# How mutations change a nanobody's fit to purine nucleoside phosphorylase

The starting design is a 119-residue nanobody (VHH) modelled against purine nucleoside phosphorylase. Its CDR1 and CDR2 loops rest on a target helix, while CDR3 runs alongside a target strand.

Target sequence: MLPAFAKWAGPSWPGVSAFCSERAGGVSQAPYAGMNLGIHVGDDPSAVAENRARLRTQLPADPCWLDQVHGTEVFDADASSEAQQSTLVNDSVSVWHPPRADAAITQTPGRVLAILTADCLPVVIVDEAATIIGAAHAGWRGLVGGVLESTLTRMAQATGASSSWKAWIGPAIGPQAFEVGADVRDAFLADDAGNDACFVPRLDVPGKWWADLPELAARRLRRAGVAQVELSGRCTVSEPSRYFSYRRDGTTGRIATLAWLNA

Starting nanobody: QVQLVESGGGLVQPGGSLRLSCAASGSISSFDYVGWYRQAPGEQRESVASMSTRGYTTYADSVKGRFTISRDNAKNTVALQMNSLKPEDTAVYYCHADTFVTRAMIIYWGQGTQVTVSS

Folding the sequences together gives this model.
Amino acid sequence: MLPAFAKWAGPSWPGVSAFCSERAGGVSQAPYAGMNLGIHVGDDPSAVAENRARLRTQLPADPCWLDQVHGTEVFDADASSEAQQSTLVNDSVSVWHPPRADAAITQTPGRVLAILTADCLPVVIVDEAATIIGAAHAGWRGLVGGVLESTLTRMAQATGASSSWKAWIGPAIGPQAFEVGADVRDAFLADDAGNDACFVPRLDVPGKWWADLPELAARRLRRAGVAQVELSGRCTVSEPSRYFSYRRDGTTGRIATLAWLNA
Amino acid sequence: QVQLVESGGGLVQPGGSLRLSCAASGSISSFDYVGWYRQAPGEQRESVASMSTRGYTTYADSVKGRFTISRDNAKNTVALQMNSLKPEDTAVYYCHADTFVTRAMIIYWGQGTQVTVSS
Repeated sequence: MLPAFAKWAGPSWPGVSAFCSERAGGVSQAPYAGMNLGIHVGDDPSAVAENRARLRTQLPADPCWLDQVHGTEVFDADASSEAQQSTLVNDSVSVWHPPRADAAITQTPGRVLAILTADCLPVVIVDEAATIIGAAHAGWRGLVGGVLESTLTRMAQATGASSSWKAWIGPAIGPQAFEVGADVRDAFLADDAGNDACFVPRLDVPGKWWADLPELAARRLRRAGVAQVELSGRCTVSEPSRYFSYRRDGTTGRIATLAWLNA
Repeated sequence: QVQLVESGGGLVQPGGSLRLSCAASGSISSFDYVGWYRQAPGEQRESVASMSTRGYTTYADSVKGRFTISRDNAKNTVALQMNSLKPEDTAVYYCHADTFVTRAMIIYWGQGTQVTVSS
């Protein structure tokens, strides 16, 4: 039996529902125990299907699952895209593919956006009036590559008017756990020298830093004009009973951040 | 090849009941989801009810409390009990069975059975 949404991390925004699922419950076995929502990680597909069916009972619609590739593509979930995402094999068989993207947007109330993670940042973005919502998957490559900026650009294009944004950064790998090398650090410093504040050298480990990935995202959001950036403050590594973490466990499951505009 | 054959459709008065049945040529327990979609003229096909391998059910809001999905693994059938039928329930009803693969879902469809509520 899955716990109610009230215990899952999420923002308290009028007109919006958003939350990050947890690993408790579900039917997946080790190393994916228990509520694994990712189909691409090597778990039993029927266990993932069961977990997703259980999740679905708490949602207004089927989530718009993405084929996330750590890029910057943004999927418009309001497109009539079943023909674009499905292939008829014959009159009695279809094959449906999730869109290849690391973010999605919608203006349709009740349409559920979904971001799968196990340490990468899930970011939910909404305008102040709750007329459009976006969700993005920001691992460090997608983040420095501009996935959040691409999401905001597509949201602004879709509304034609709004420039007053709010963002919520869900559970992700925290600064006490995210060890990186020079390649990551140098990429962010080349983008903005002020990002140096988000990296603490590991004095006993030359060439390594602790990176504050949530704050790197918050800085980019603020630079892009997002006035209110809220952090969940949850670390996926340090809370193993709540969250899957690739950095902690290697082969593991995925949690999902679900977000939609209330009808 | 998996084949799904619906039966039980027909004409019924408002407030009446029908029971749809779907016979599968293979084991329905091997699918991740089984269920029913419907399509009214000029509309998109919409999910009505579905059931996971372990029996977790989901219903469209418009049918919740009136329709019940069930299955019989021994007979390889999926059924939809439809009570308190309304003219708005008039549609072709399609049985479906779904299987996840690594990055996609394969959906097998029946040919459909017409349900008409006297309107």

Numbering is sequential along each chain and follows no antibody scheme. At the helix, binder Asp32, Tyr33 and Phe100 surround target Ala49, and binder Ser52 hydrogen-bonds to target Glu50. Along the strand, binder Met105, Ile107 and Trp109 pair backbone to backbone with target Trp96, Ser94 and Ser92, respectively.

All structures and changes in binding here are computed, not measured. Each mutant is made from, and compared with, the working design, meaning the best one so far.

## V101M

Problem: What happens when Val101 in the binder's CDR3 becomes a longer methionine?

Solution: Predicted binding is essentially unchanged. Both side chains only graze target Ile39, so the extra length apparently finds nothing to grip. Valine stays.

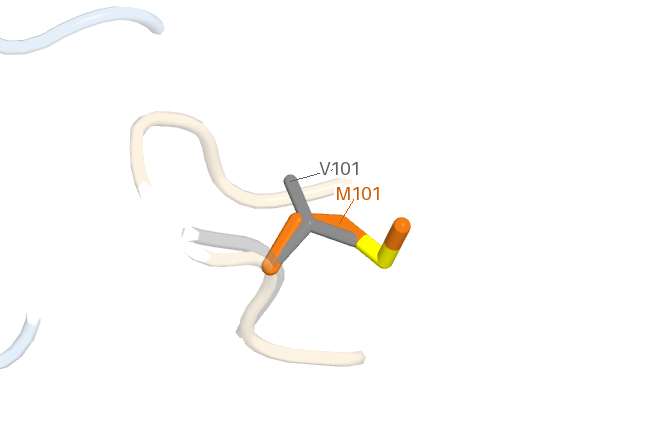
V101M has no target residue near enough to draw; close-ups show old side chains in gray, new ones in orange and target residues in blue. Throughout, dashed lines are the polar contacts of just the one model drawn; a bond that most other predictions lack is treated as absent in the text.

## F100M+R103L+Y108P

Problem: How does CDR3 fare with methionine at 100, leucine at 103 and proline at 108?

Solution: The predicted loss is large, and the mutant is dropped. Binder Phe100 and Tyr108 previously lay against target Ala49 and Val93, while binder Arg103 formed a salt bridge with target Asp67. The mutant cannot be placed reliably. Losing aromatic packing or kinking the backbone with proline could be responsible, but the effects cannot be separated.

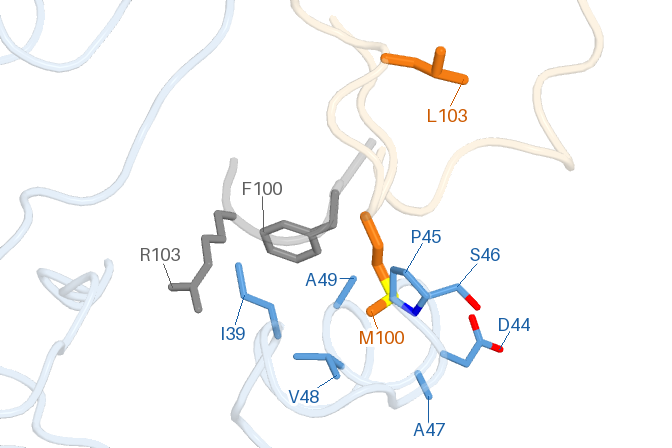
F100M and R103L are laid onto the earlier pose, near target Ile39, Pro45 and Ala49.

## I107P

Problem: What does proline do in place of binder Ile107 in CDR3?

Solution: This mutant is expected to be a much weaker binder and is set aside. Ile107 shares a backbone hydrogen bond with target Ser94, whereas the mutant has no dependable pose. Proline lacks an amide hydrogen and restricts the backbone, so it probably disrupts the strand pairing.

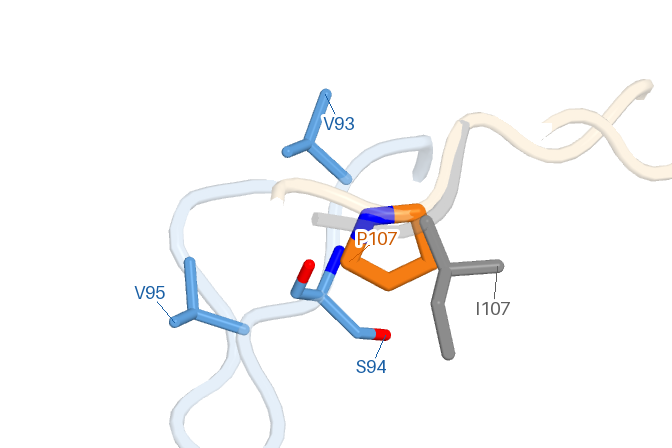
I107P is overlaid on the earlier pose beside target Val93, Ser94 and Val95.

## A104R

Problem: What follows when the small Ala104 in CDR3 becomes a long, charged arginine?

Solution: The predicted effect is neutral. Alanine touches target His97; arginine reaches target Val95 as well, and binder Met105 settles against target Trp96. There seems to be room for bulk but little reward, so alanine remains.

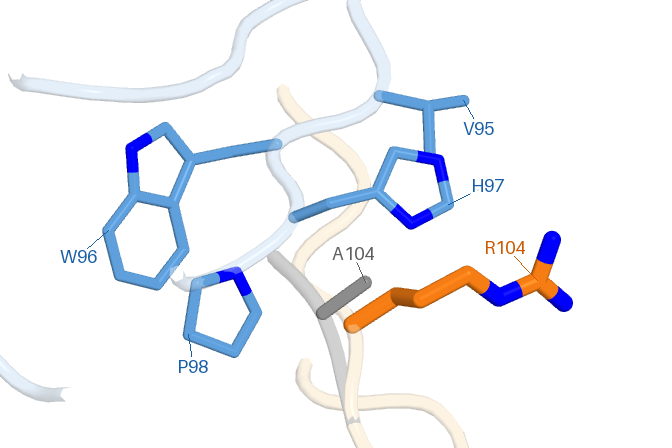
A104R is shown with target Val95, Trp96, His97 and Pro98.

## Y33F

Problem: What comes of removing the hydroxyl from Tyr33 in CDR1?

Solution: Binding is predicted to stay about level. The hydrogen bond to the backbone of target Ala49 disappears, but the ring still covers target Ala49 and Ala53, and binder Met105 gains packing with target Trp96. The hydroxyl appears dispensable here, though the working design keeps tyrosine.

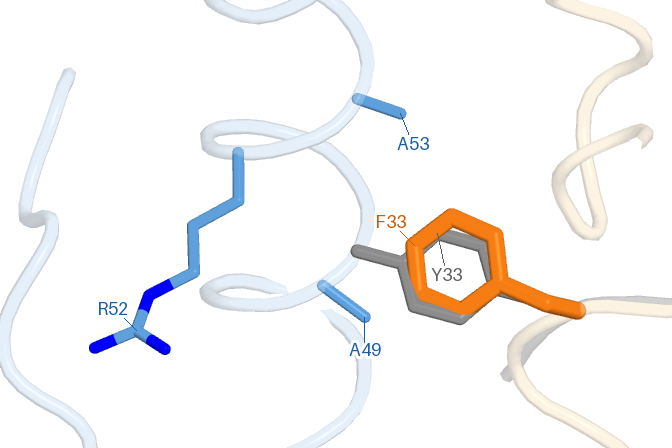
Y33F appears beside target Ala49, Arg52 and Ala53.

## I106D

Problem: How does aspartate compare with isoleucine at CDR3 position 106?

Solution: The predicted effect is strongly negative, so isoleucine stays. Ile106 only skims target Val93, Ser94 and Val95, yet the mutant finds no convincing placement. Those light contacts do not explain the result. Aspartate's charge or its low preference for strands may unsettle CDR3.

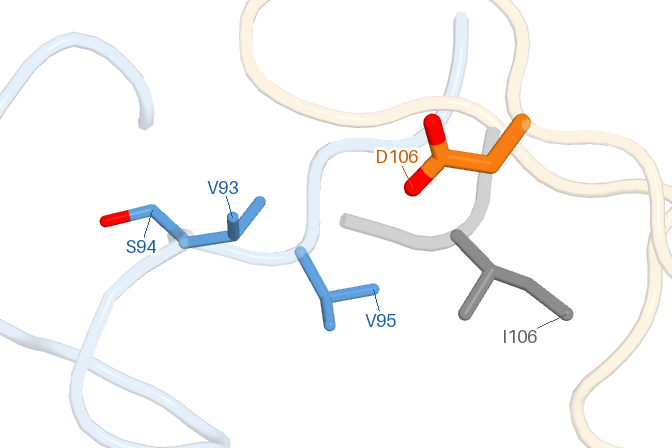
I106D is drawn with target Val93, Ser94 and Val95.

## T58N+R103G

Problem: What if Thr58 in CDR2 becomes asparagine and Arg103 in CDR3 becomes glycine?

Solution: The result is a large predicted gain, and both mutations enter the working design. Threonine simply rested against target Arg56. Asparagine keeps that contact, adds target Thr57 and hydrogen-bonds to the backbone of target Ala53 and Thr57. An amide plausibly suits the exposed backbone of this helix.

Glycine gives up arginine's salt bridge to target Asp67 and its packing with target His40, and binder Ala104 eases off target His97. A more flexible loop may compensate, but neither mutation can be credited alone.

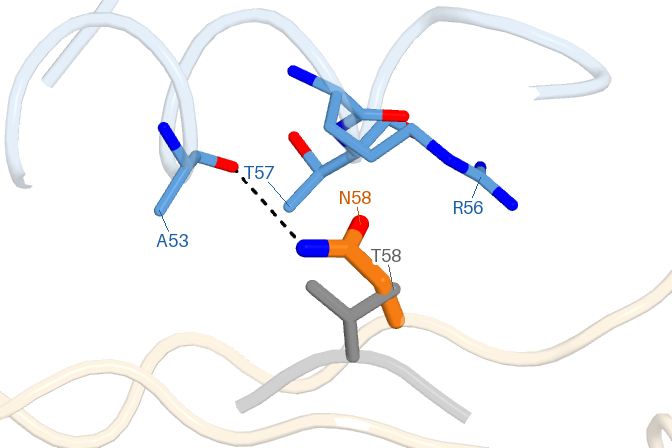
T58N is shown against target Ala53, Arg56 and Thr57.

## Y33S+S52I

Problem: What results from serine at CDR1 position 33 together with isoleucine at CDR2 position 52?

Solution: A far weaker binder is expected, and neither mutation is kept. No trustworthy pose emerges. Serine lacks the ring that covered target Ala49 and Ala53, and isoleucine lacks the hydroxyl for a hydrogen bond to target Glu50. Either absence could matter.

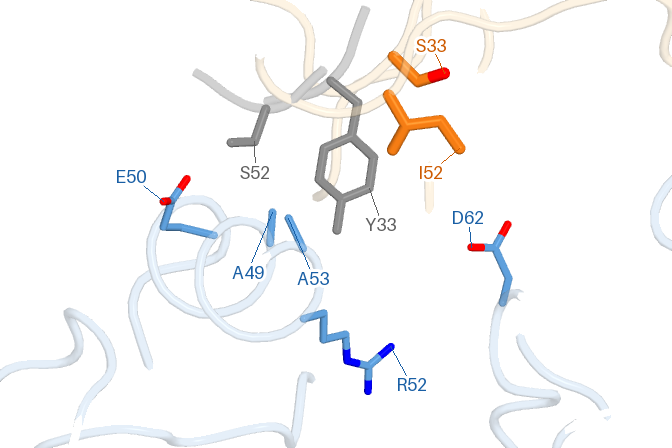
Y33S and S52I appear with target residues including Ala49, Glu50 and Ala53.

## A104G

Problem: What is the effect of trimming binder Ala104 to glycine?

Solution: It brings a predicted loss, so alanine is retained. Both residues merely brush the target around Trp96 and His97. Elsewhere, binder Arg54 gains a salt bridge to target Asp44, but binder Asp32 loses the hydrogen bond it now makes to target Ser46, and binder Tyr33 slips off target Ala53. Consecutive glycines may loosen CDR3 and alter the seating in this context.

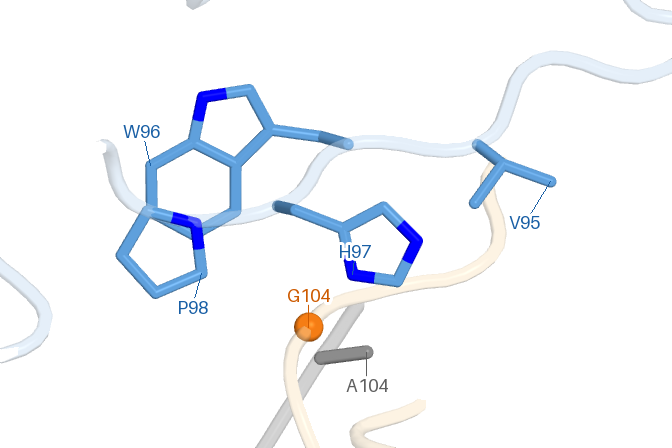
A104G is pictured near target Val95, Trp96, His97 and Pro98.

## M105K

Problem: What changes when Met105 in CDR3 becomes a positively charged lysine?

Solution: The mutant is expected to be a stronger binder and becomes the working design. Lysine preserves the backbone hydrogen bond with target Trp96, lies against that residue and forms a salt bridge with target Glu82. Binder Tyr37, in the framework, also hydrogen-bonds to that glutamate, and binder Ala104 regains target His97. Lysine probably fits because it offers both a hydrocarbon stem for the ring and a charged tip for the acid.

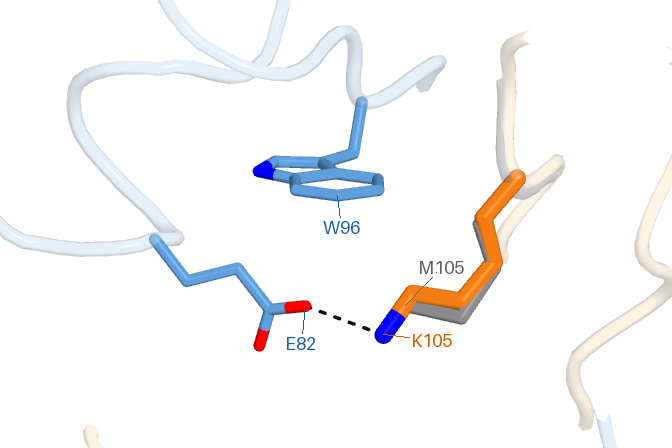
M105K is shown with target Glu82 and Trp96.

## F100Y+T102R+I106V

Problem: How does CDR3 respond to tyrosine at 100, arginine at 102 and valine at 106?

Solution: A large loss is predicted, and the working design stands. Phe100 by now nestles against target Ile39, Pro45 and Ala49, of which tyrosine keeps only Ile39. Binder positions 102 and 106 remain at the fringe. Hydrogen bonds from binder Asp32 to target Ser46 and binder Tyr37 to target Glu82 also vanish, suggesting a disturbance that spreads beyond CDR3.

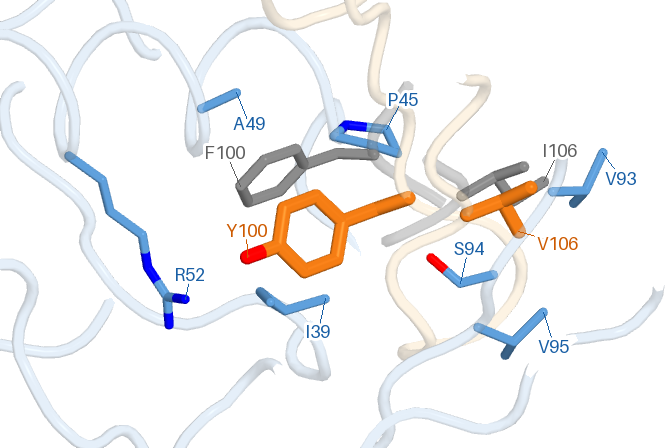
F100Y and I106V are drawn with target residues including Ile39, Pro45, Ala49 and Val93.

## Y56S+F100Y+A104G

Problem: What does serine at CDR2 position 56 do alongside tyrosine at 100 and glycine at 104?

Solution: The predicted effect is negative, and the mutant is discarded. Tyr56 lay across target Glu50, Ala53, Arg54 and Thr57, whereas serine only hydrogen-bonds to Glu50. Tyr100 keeps phenylalanine's contacts, but Gly104 loses the packing with target His97. Binder Asp32 trades target Ser46 and Ala49 for Pro45, while binder Arg54 picks up target Asp44 and Ser46. The new polar contacts apparently do not repay the lost packing.

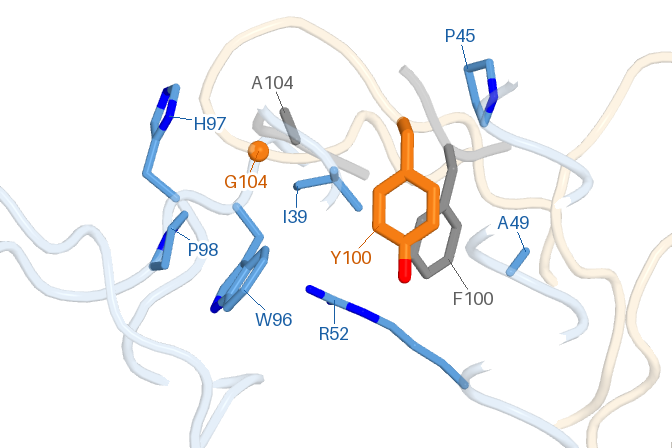
F100Y and A104G appear near target Ile39, Pro45, Ala49 and His97.

## Y56S+F100Y

Problem: How do the same serine and tyrosine fare with binder Ala104 left in place?

Solution: This too is expected to be a weaker binder and is not adopted, so the loss does not require Gly104. Ser56 again exchanges broad packing for a hydrogen bond to target Glu50. Tyr100 bonds to target Arg52 but leaves target Pro45, while binder Asp32 and Tyr33 lose hold of target Ser46 and Ala53, respectively.

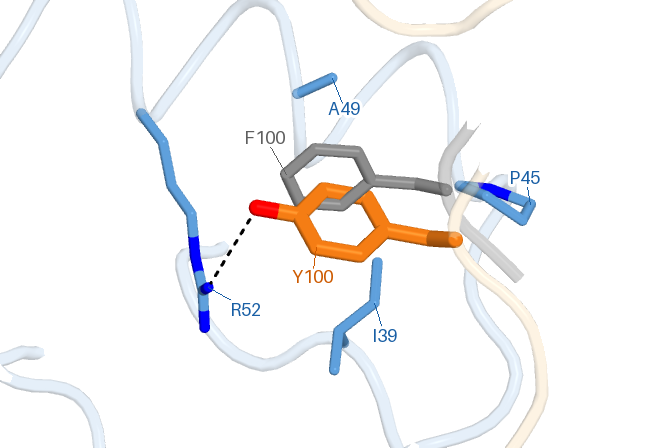
F100Y is shown among target Ile39, Pro45, Ala49 and Arg52.

## D32H+F100V+I106N

Problem: What happens with histidine at 32 in CDR1, plus valine at 100 and asparagine at 106 in CDR3?

Solution: Predicted binding falls sharply, and none is carried forward. Binder Asp32 had engaged target Ser46 and Ala49, with binder Phe100 on the adjoining nonpolar patch; the mutant's placement is uncertain. Valine may be too short for that patch, and asparagine, like aspartate earlier, makes position 106 polar. No single cause is isolated.

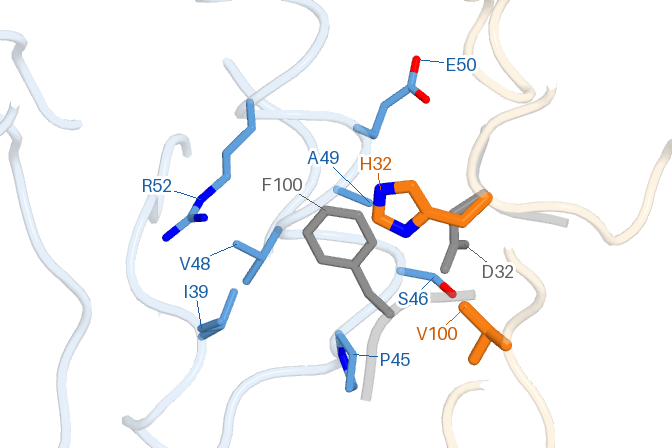
D32H and F100V are superimposed on the earlier pose by target Ile39, Pro45, Ser46 and Ala49.

## Y56S+I106V

Problem: What if serine at binder position 56 is paired with valine at 106?

Solution: There is a predicted loss, leaving the working design as it is. Valine, like isoleucine, hardly reaches the target strand, and Ser56 holds only target Glu50. Binder Asp32 gives up packing with target Ser46 and Ala49 for Pro45 and a bond to the Ser46 backbone, while binder Arg54 pairs with target Asp44. Lost packing at 56 is a likely contributor, although serine is never tested alone.

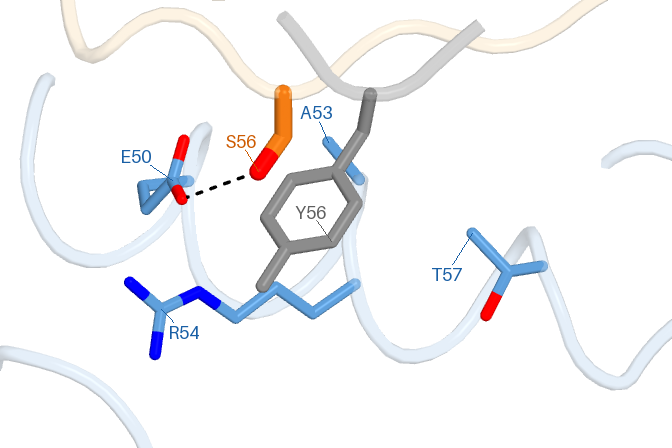
Y56S is pictured with target Glu50, Ala53, Arg54 and Thr57.

## D32K+Y56E+I107Y

Problem: What comes of changing each CDR, with lysine at 32, glutamate at 56 and tyrosine at 107?

Solution: The mutant is expected to be a much weaker binder and is passed over. The pose shifts, with Lys32 forming a salt bridge to target Asp62 and Glu56 another to target Arg56. Tyr107 keeps the backbone bond to target Ser94 and adds packing around target Glu82. However, binder positions 32 and 56 leave their former helix partners, and binder Tyr33 abandons target Ala49 and Ala53 for Asp62. The new charge pairs seem a poor substitute for that close fit.

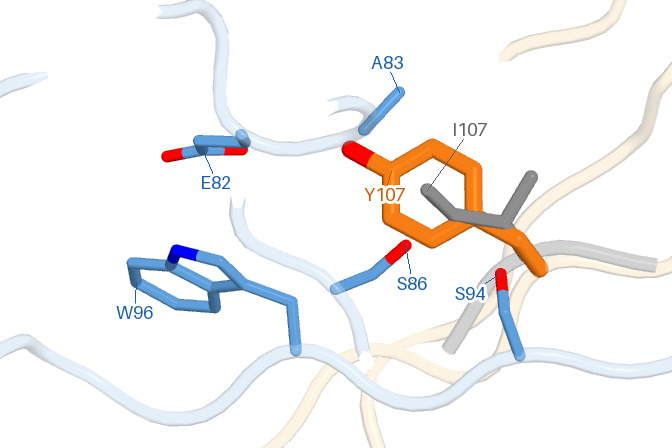
I107Y is shown near target Glu82, Ala83, Ser86 and Ser94, with the old binder laid onto the new pose.

## Y56V+V101I+A104G

Problem: How does the binder fare with valine at 56, isoleucine at 101 and glycine at 104?

Solution: The predicted effect is positive, and all three mutations are kept. Val56 covers less than tyrosine but, unlike serine, still leans on target Ala53 and Arg54. Ile101 remains peripheral, and Gly104 loses packing with target His97. Binder Gly103 gains a backbone hydrogen bond to that histidine, and binder Tyr33 one to the backbone of target Ala53. Against this, binder Arg54 loses a backbone bond to target Glu50 and nears the target's own Arg54.

Since A104G alone gave a predicted loss earlier, either its effect depends on context or its companions outweigh it.

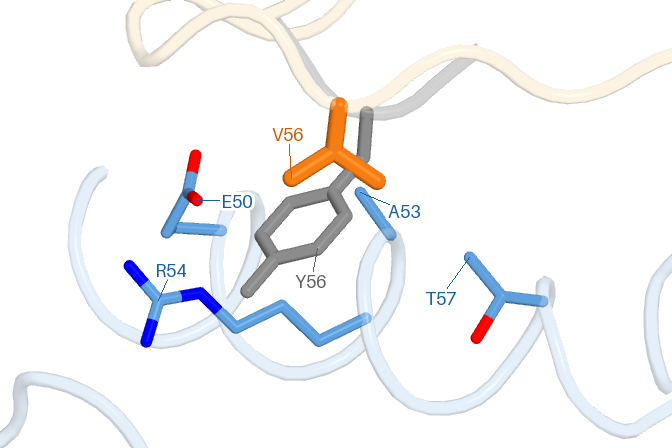
Y56V is drawn beside target Glu50, Ala53, Arg54 and Thr57.

## Y56V+T58N+V101I+R103G+A104G+M105K

The best design overall carries these six mutations. It has a confidently modelled interface and is expected to be a much stronger binder than the start.

Final nanobody: QVQLVESGGGLVQPGGSLRLSCAASGSISSFDYVGWYRQAPGEQRESVASMSTRGVTNYADSVKGRFTISRDNAKNTVALQMNSLKPEDTAVYYCHADTFITGGKIIYWGQGTQVTVSS

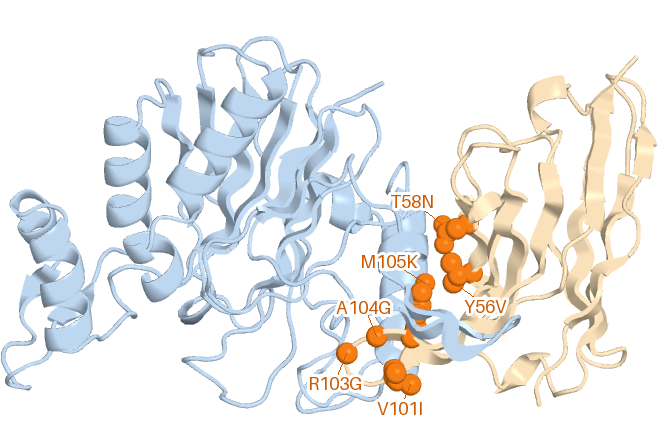
The final complex shows the target in pale blue and the binder in pale orange, with side chains that differ from the start as orange spheres.

## What does this target want from a binder?

At the target helix, the predictions favor nonpolar packing edged by hydrogen bonds. Binder position 33 appears to need an aromatic ring over target Ala49 and Ala53, and phenylalanine suits binder position 100. Valine or tyrosine serves at 56, while binder Asp32, Ser52 and Asn58 supply polar contacts. Most of these preferences are inferred from combined mutations.

At the target strand, they favor intact backbone pairing through binder positions 105, 107 and 109, with lysine at 105 reaching target Glu82 and isoleucine retained at 106. Glycine at binder position 103 accompanies backbone bonds to target Ile39 and His97.

The predictions argue against proline in the pairing segment, polar residues at 106, serine at 33 or 56, and replacing Phe100. They also disfavor adding salt bridges at the expense of the fit against the helix.